The surface we are looking at is a patch of strands and loops on type-1 fimbrial protein subunit A from Enterobacterales. It offers a binder mixed chemistry: greasy isoleucines, small glycines, polar threonines and glutamines, and a scattering of negatively charged aspartates.

Here is the target: MKLNKVAVIFGTMMIMSAGIAHAADGDGGGGDKKTTTVSGGTVHFRGSLVDAACAVSSDSSDQIVTMGQYTLHHFKKIGDKSGSVPFKIKLEDCDSTVASTAAMAFIGQQDSVKKDLLAIDTGSGNTSTATGVAIQILDESSKALTPDGATFSTPHKLIDGMNILSFSAQYVSTSATPTAGEANADATFIMQYQ

And here is our starting design, a helical minibinder of 79 residues: SEEERELREELEDYRRKRRLYRELYRMFYDEAVEVLREKGMITSEEDKRKLRKLRNQMKVVKQNDKDVEEKEKELEAAQ

All the structures and binding effects that follow are model predictions, not experimental findings. Each candidate is made from the best design so far, which we call the reference, and is compared with it. Substitutions are always in the binder.

## Candidate 1

We begin with lysine in place of Leu24, in the first helix, and methionine in place of Arg52, in the second. The pair is computed to be unfavorable. Neither the start nor this candidate has a reliable position on the target, so contacts cannot tell us why.

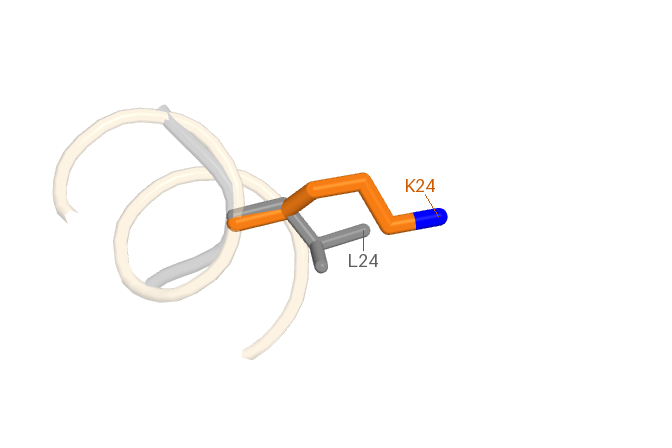
Lysine (orange) in place of Leu24 (gray), with the old binder overlaid on the new pose and no target residue (blue in the close-ups) near enough to draw. Dashes in these pictures mark polar contacts in a single prediction; the text follows the consensus of the predictions, so the two can differ.

## Candidate 2

Next comes glutamate in place of Leu20, with leucine in place of Val60. This scores below the reference. The first helix gains a charge and the second some bulk, but the docking remains too uncertain to interpret.

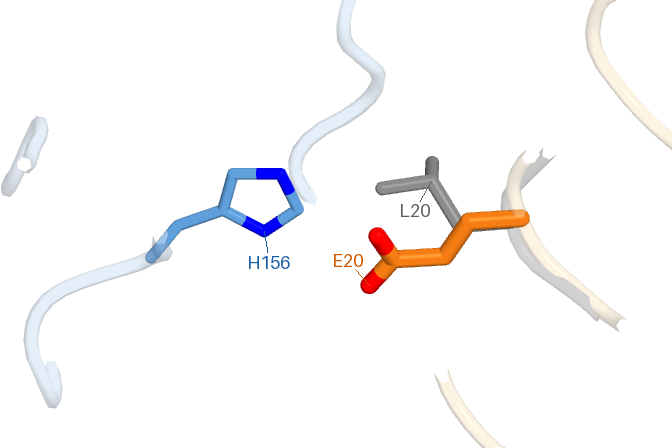
Glutamate in place of Leu20, with target His156 and the old binder overlaid on the new pose.

## Candidate 3

With methionine in place of Arg49 and glycine in place of Lys53, the modelled interaction gets weaker. The second helix loses positive charge, and glycine tends to loosen helices. Either could matter, though we have no dependable pose to check.

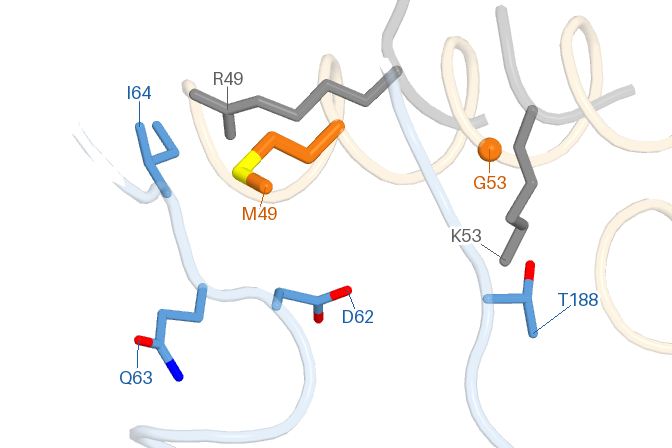
Methionine in place of Arg49 and glycine in place of Lys53, with target Asp62, Gln63, Ile64 and Thr188.

## Candidate 4

What about glutamate in place of Lys17? This charge reversal in the first helix is computed to be unfavorable, so the start remains our reference. An acid may suit the target's aspartates poorly, but without a settled pose that is conjecture.

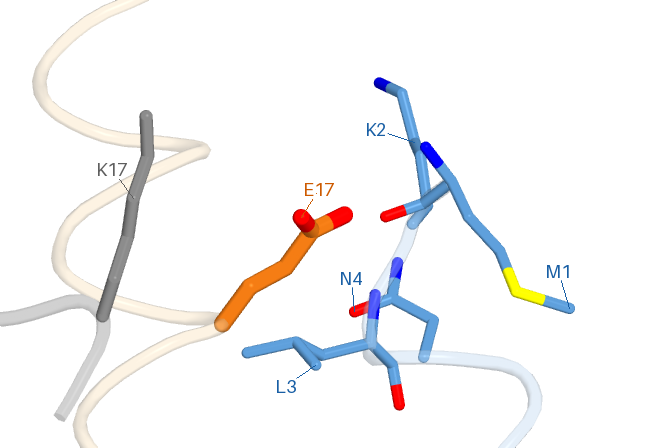
Glutamate in place of Lys17, with target Met1 through Asn4 and the old binder overlaid on the new pose.

## Candidate 5

Now take arginine in place of Lys53, in the second helix. The modelled interaction gets stronger, and this becomes the reference. For the first time, the binder adopts a credible pose. Yet Arg53 only grazes target Thr188, so its own contact hardly explains the gain.

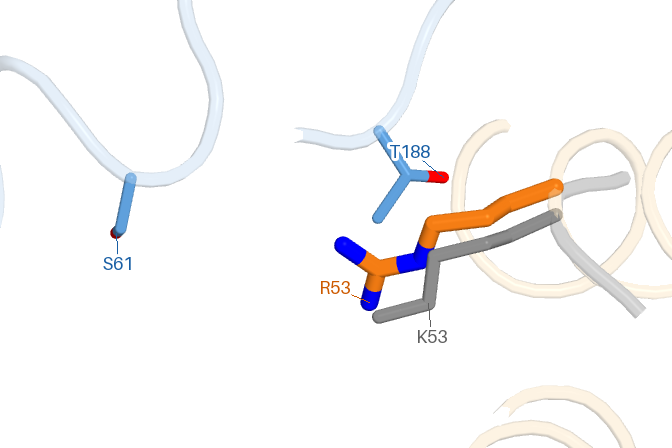
Arginine in place of Lys53, with target Ser61 and Thr188.

## Candidate 6

Glutamine in place of Tyr21, together with isoleucine in place of Arg49, scores far below the reference. Before the change, Tyr21 rests against target Ile107 and Asp148 and hydrogen-bonds to that aspartate's backbone, while Arg49 forms a salt bridge with target Asp62. Afterward, the binder cannot be placed reliably. Both residues look like anchors, but we cannot divide the blame.

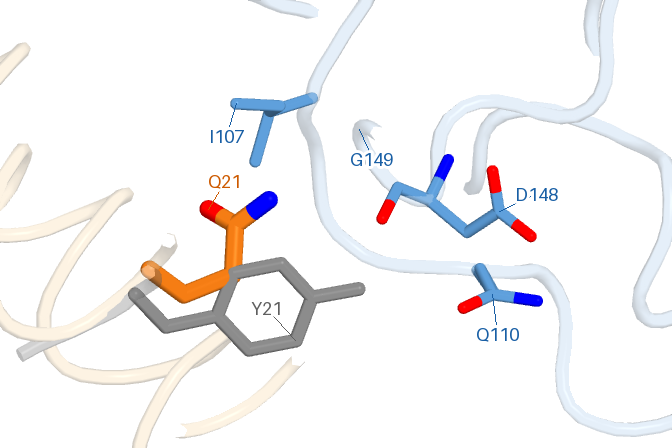
Glutamine in place of Tyr21, overlaid on the earlier pose, with target Ile107, Gln110, Asp148 and Gly149.

## Candidate 7

Proline in place of Leu24 is computed to be strongly unfavorable. The leucine lies against target Ile107 and Ile190, whereas with proline no clear pose emerges. Proline lacks the backbone hydrogen that a helix needs, so it probably distorts the first helix as well as removing a hydrophobic contact.

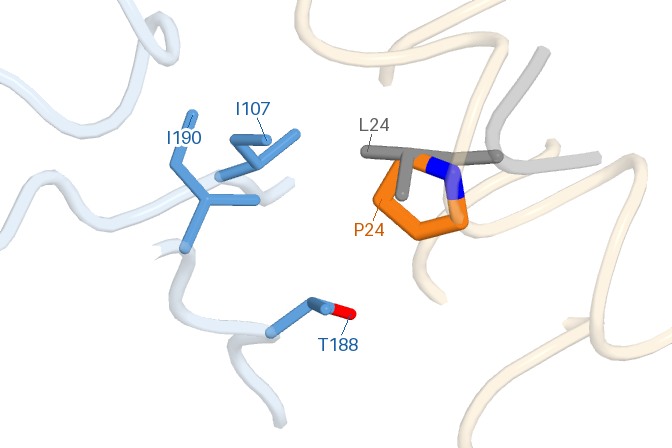
Proline in place of Leu24, overlaid on the earlier pose, with target Ile107, Thr188 and Ile190.

## Candidate 8

Here we have lysine in place of Glu3 and threonine in place of Asn56. The candidate scores above the reference, and both substitutions carry forward.

Position 3 has no lasting contact either way. Asn56 hydrogen-bonds to target Asp186, while Thr56 merely brushes that residue and target Gln109. Meanwhile, binder Arg52 settles against Asp186, and binder Leu24 leaves target Ile190. These trades offer no clear explanation, and neither substitution can claim the credit.

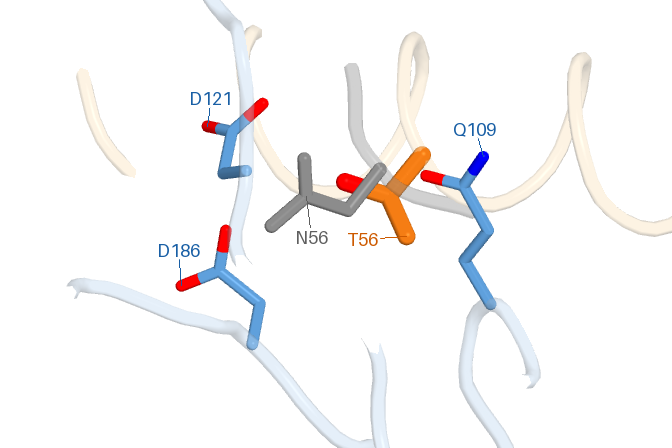
Threonine in place of Asn56, with target Gln109, Asp121 and Asp186.

## Candidate 9

Put isoleucine in place of Leu20 and histidine in place of Lys50, and the modelled interaction gets much weaker. Leu20 nestles against target Ile107, Gly149 and Ile190, but in the shifted pose isoleucine scarcely reaches them. Branching nearer the backbone may be the wrong shape here. Position 50 has no steady contact before or after, although we cannot exclude an indirect effect.

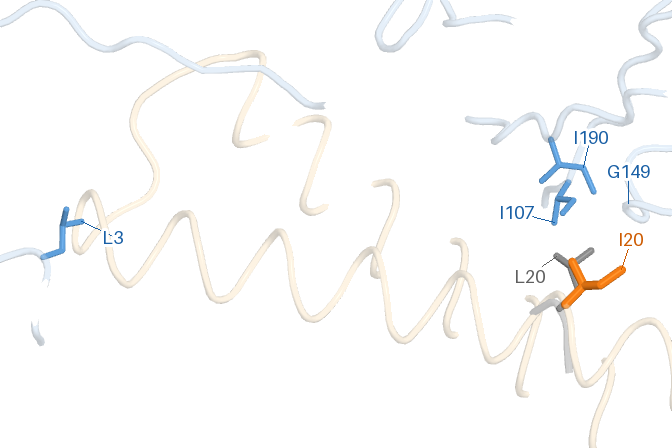
Isoleucine in place of Leu20, with target Leu3, Ile107, Gly149 and Ile190.

## Candidate 10

Histidine in place of Lys50 returns, now with phenylalanine in place of Tyr21. The combination scores below the reference. The ring still meets target Ile107 and Asp148, but the hydrogen bond to the Asp148 backbone is gone. As the pose moves, binder Leu20 loses its packing with target Gly149 and Ile190, and binder Leu24 with Ile107. The tyrosine hydroxyl plausibly holds the helix in register, though the histidine may also contribute.

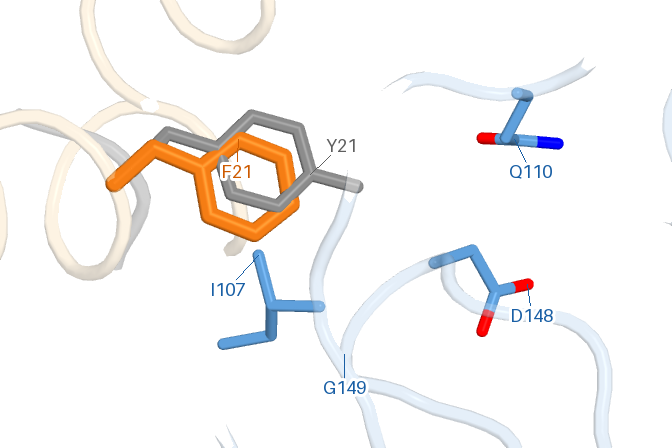
Phenylalanine in place of Tyr21, with target Ile107, Gln110, Asp148 and Gly149.

## Candidate 11

Consider tryptophan in place of Lys17 and serine in place of Phe28. Together they are computed to be highly unfavorable. In the reference, Lys17 makes a salt bridge to target Asp148, and Phe28 leans on target Thr188. The candidate has no trustworthy pose, perhaps from losing the charge pair, the ring, or both.

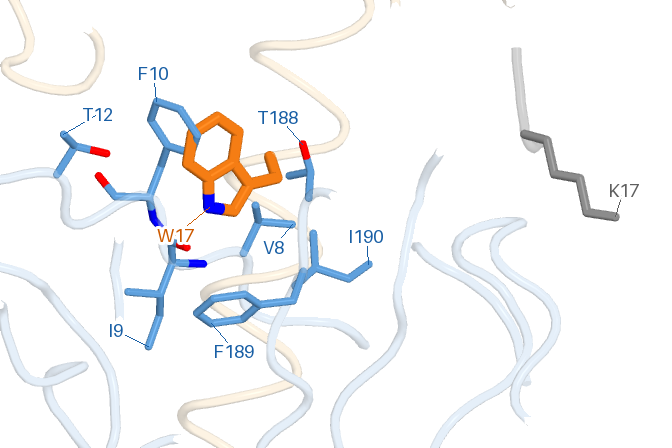
Tryptophan in place of Lys17, overlaid on the earlier pose, with target residues including Phe10, Thr188 and Ile190.

## Candidate 12

With histidine in place of Phe28 and methionine in place of Gln57, the modelled interaction gets stronger, giving us a new reference.

His28 hydrogen-bonds to target Thr188, where phenylalanine simply packed. Met57 presses against target Ile107, which glutamine only skimmed. Each seems a better chemical match, polar to polar and greasy to greasy, but they are tested only together. The pose also shifts: binder Arg53 gains a salt bridge to target Asp62 and binder Leu24 regains target Ile190, while packing is lost between binder Leu20 and Ile107 and between binder Arg52 and target Asp186.

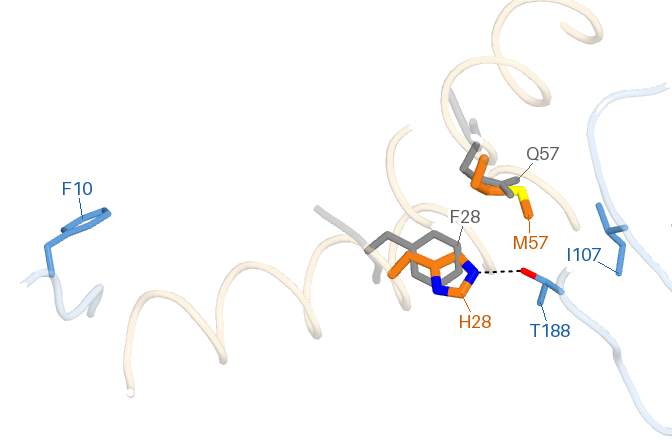
Histidine in place of Phe28 and methionine in place of Gln57, with target Phe10, Ile107 and Thr188.

## Candidate 13

Valine in place of Leu24 comes with lysine in place of Arg52. This scores above the reference, and we keep both.

Leucine spans target Ile107, Thr188 and Ile190, whereas the smaller valine retains only Thr188. Arg52 hardly meets target Asp186, but Lys52 forms salt bridges with both it and target Asp121. In the adjusted pose, binder Arg55 and Lys59 give up their bridges to Asp121, and binder Leu20 returns to Ile107. The lysine may fit well between the acids, or the valine may let the helix reseat; we cannot separate the two.

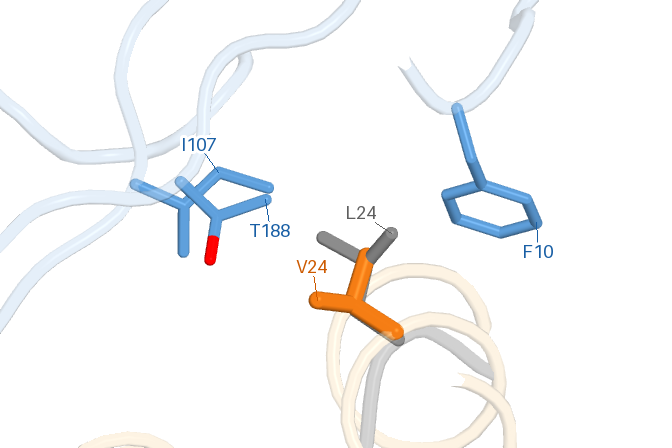
Valine in place of Leu24, with target Phe10, Ile107 and Thr188 and the old binder overlaid on the new pose.

## Candidate 14

On its own, isoleucine in place of Met57 is computed to be unfavorable. Methionine's close contact with target Ile107 dwindles to a light touch, although the shifted pose adds packing between binder His28 and target Thr188. Both side chains are hydrophobic, so reach and flexibility probably make the difference.

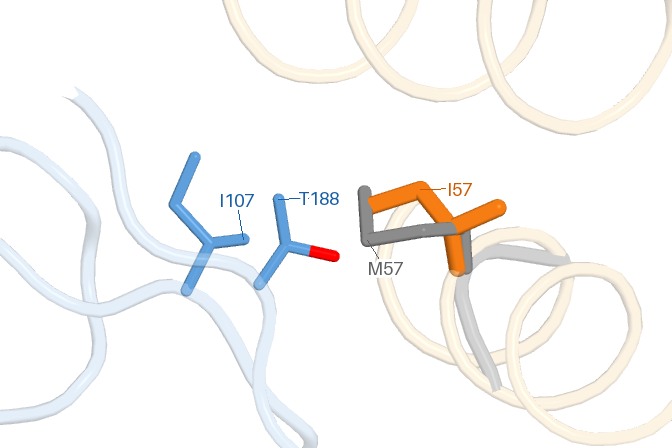
Isoleucine in place of Met57, with target Ile107 and Thr188.

## Candidate 15

And leucine in place of Thr56? The modelled interaction gets much weaker. In the current reference, Thr56 both sits against target Asp186 and hydrogen-bonds to it. Leucine contacts Asp186 and target Ala187 but cannot make that bond. The binder moves, gaining some packing, including its Val60 on target Ile107, while its Val24 leaves target Thr188 and its Arg49 leaves target Ile64. Crowding a carboxylate with a greasy side chain likely costs more than the new packing repays.

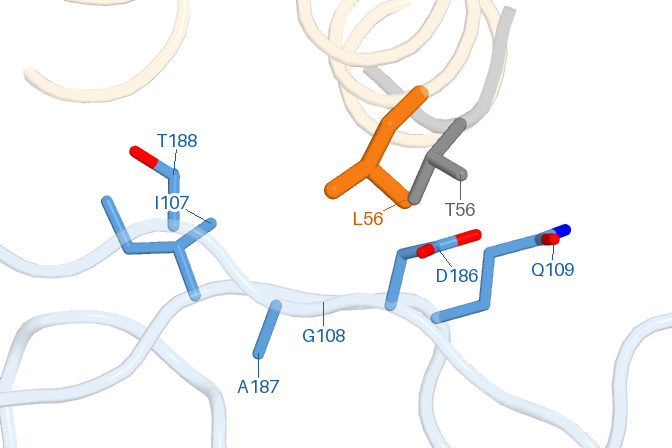
Leucine in place of Thr56, with target residues including Gln109, Asp186 and Ala187.

## Candidate 16

Asparagine in place of Glu46 and asparagine in place of Lys52 together score below the reference. The first removes a negative charge from beside target Asp62, leaving a faint contact. The second turns the salt bridges with target Asp121 and Asp186 into hydrogen bonds, and as the pose shifts, binder Lys59 pairs with Asp121 again. A reasonable inference is that losing the charge at position 52 outweighs any relief from repulsion.

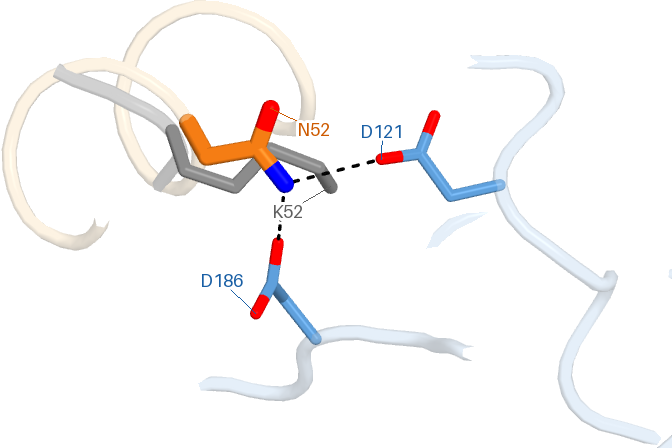
Asparagine in place of Lys52, with target Asp121 and Asp186.

## What this surface asks for

The best design overall is candidate 13: SEKERELREELEDYRRKRRLYREVYRMHYDEAVEVLREKGMITSEEDKRKLKRLRTMMKVVKQNDKDVEEKEKELEAAQ

It carries Lys3, Val24, His28, Lys52, Arg53, Thr56 and Met57 as its substitutions, scores far above the start, and has a confidently predicted interface.

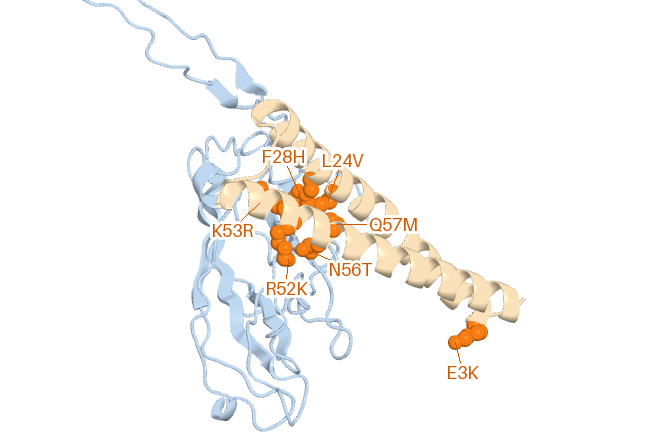
The whole final complex, with the target pale blue, the binder pale orange and side chains that differ from the start as orange spheres.

The predictions favor positive charges facing the target's loop aspartates: binder Lys17 at target Asp148, Arg49 and Arg53 at target Asp62, and Lys52 at target Asp121 and Asp186. Binder Glu38 supplies the opposite pairing with target Arg46.

Around target Ile107, they favor hydrophobic side chains with enough reach, namely the binder's Leu20, Met57 and Tyr21, the last also bonding to the target backbone. Binder Val24 and His28 give target Thr188 compact packing and a hydrogen bond, and the small, polar Thr56 suits target Asp186. Binder Lys59 and Val60 cover the loop around target Gln109.

Some of these preferences rest on paired substitutions, so the warnings against removing the hydroxyl at binder position 21 or the charge at 52 are tentative. The clearest things to avoid, in these predictions, come from single substitutions: an acid at 17, proline at 24, a bulky hydrophobe at 56, and a shorter, branched side chain at 57.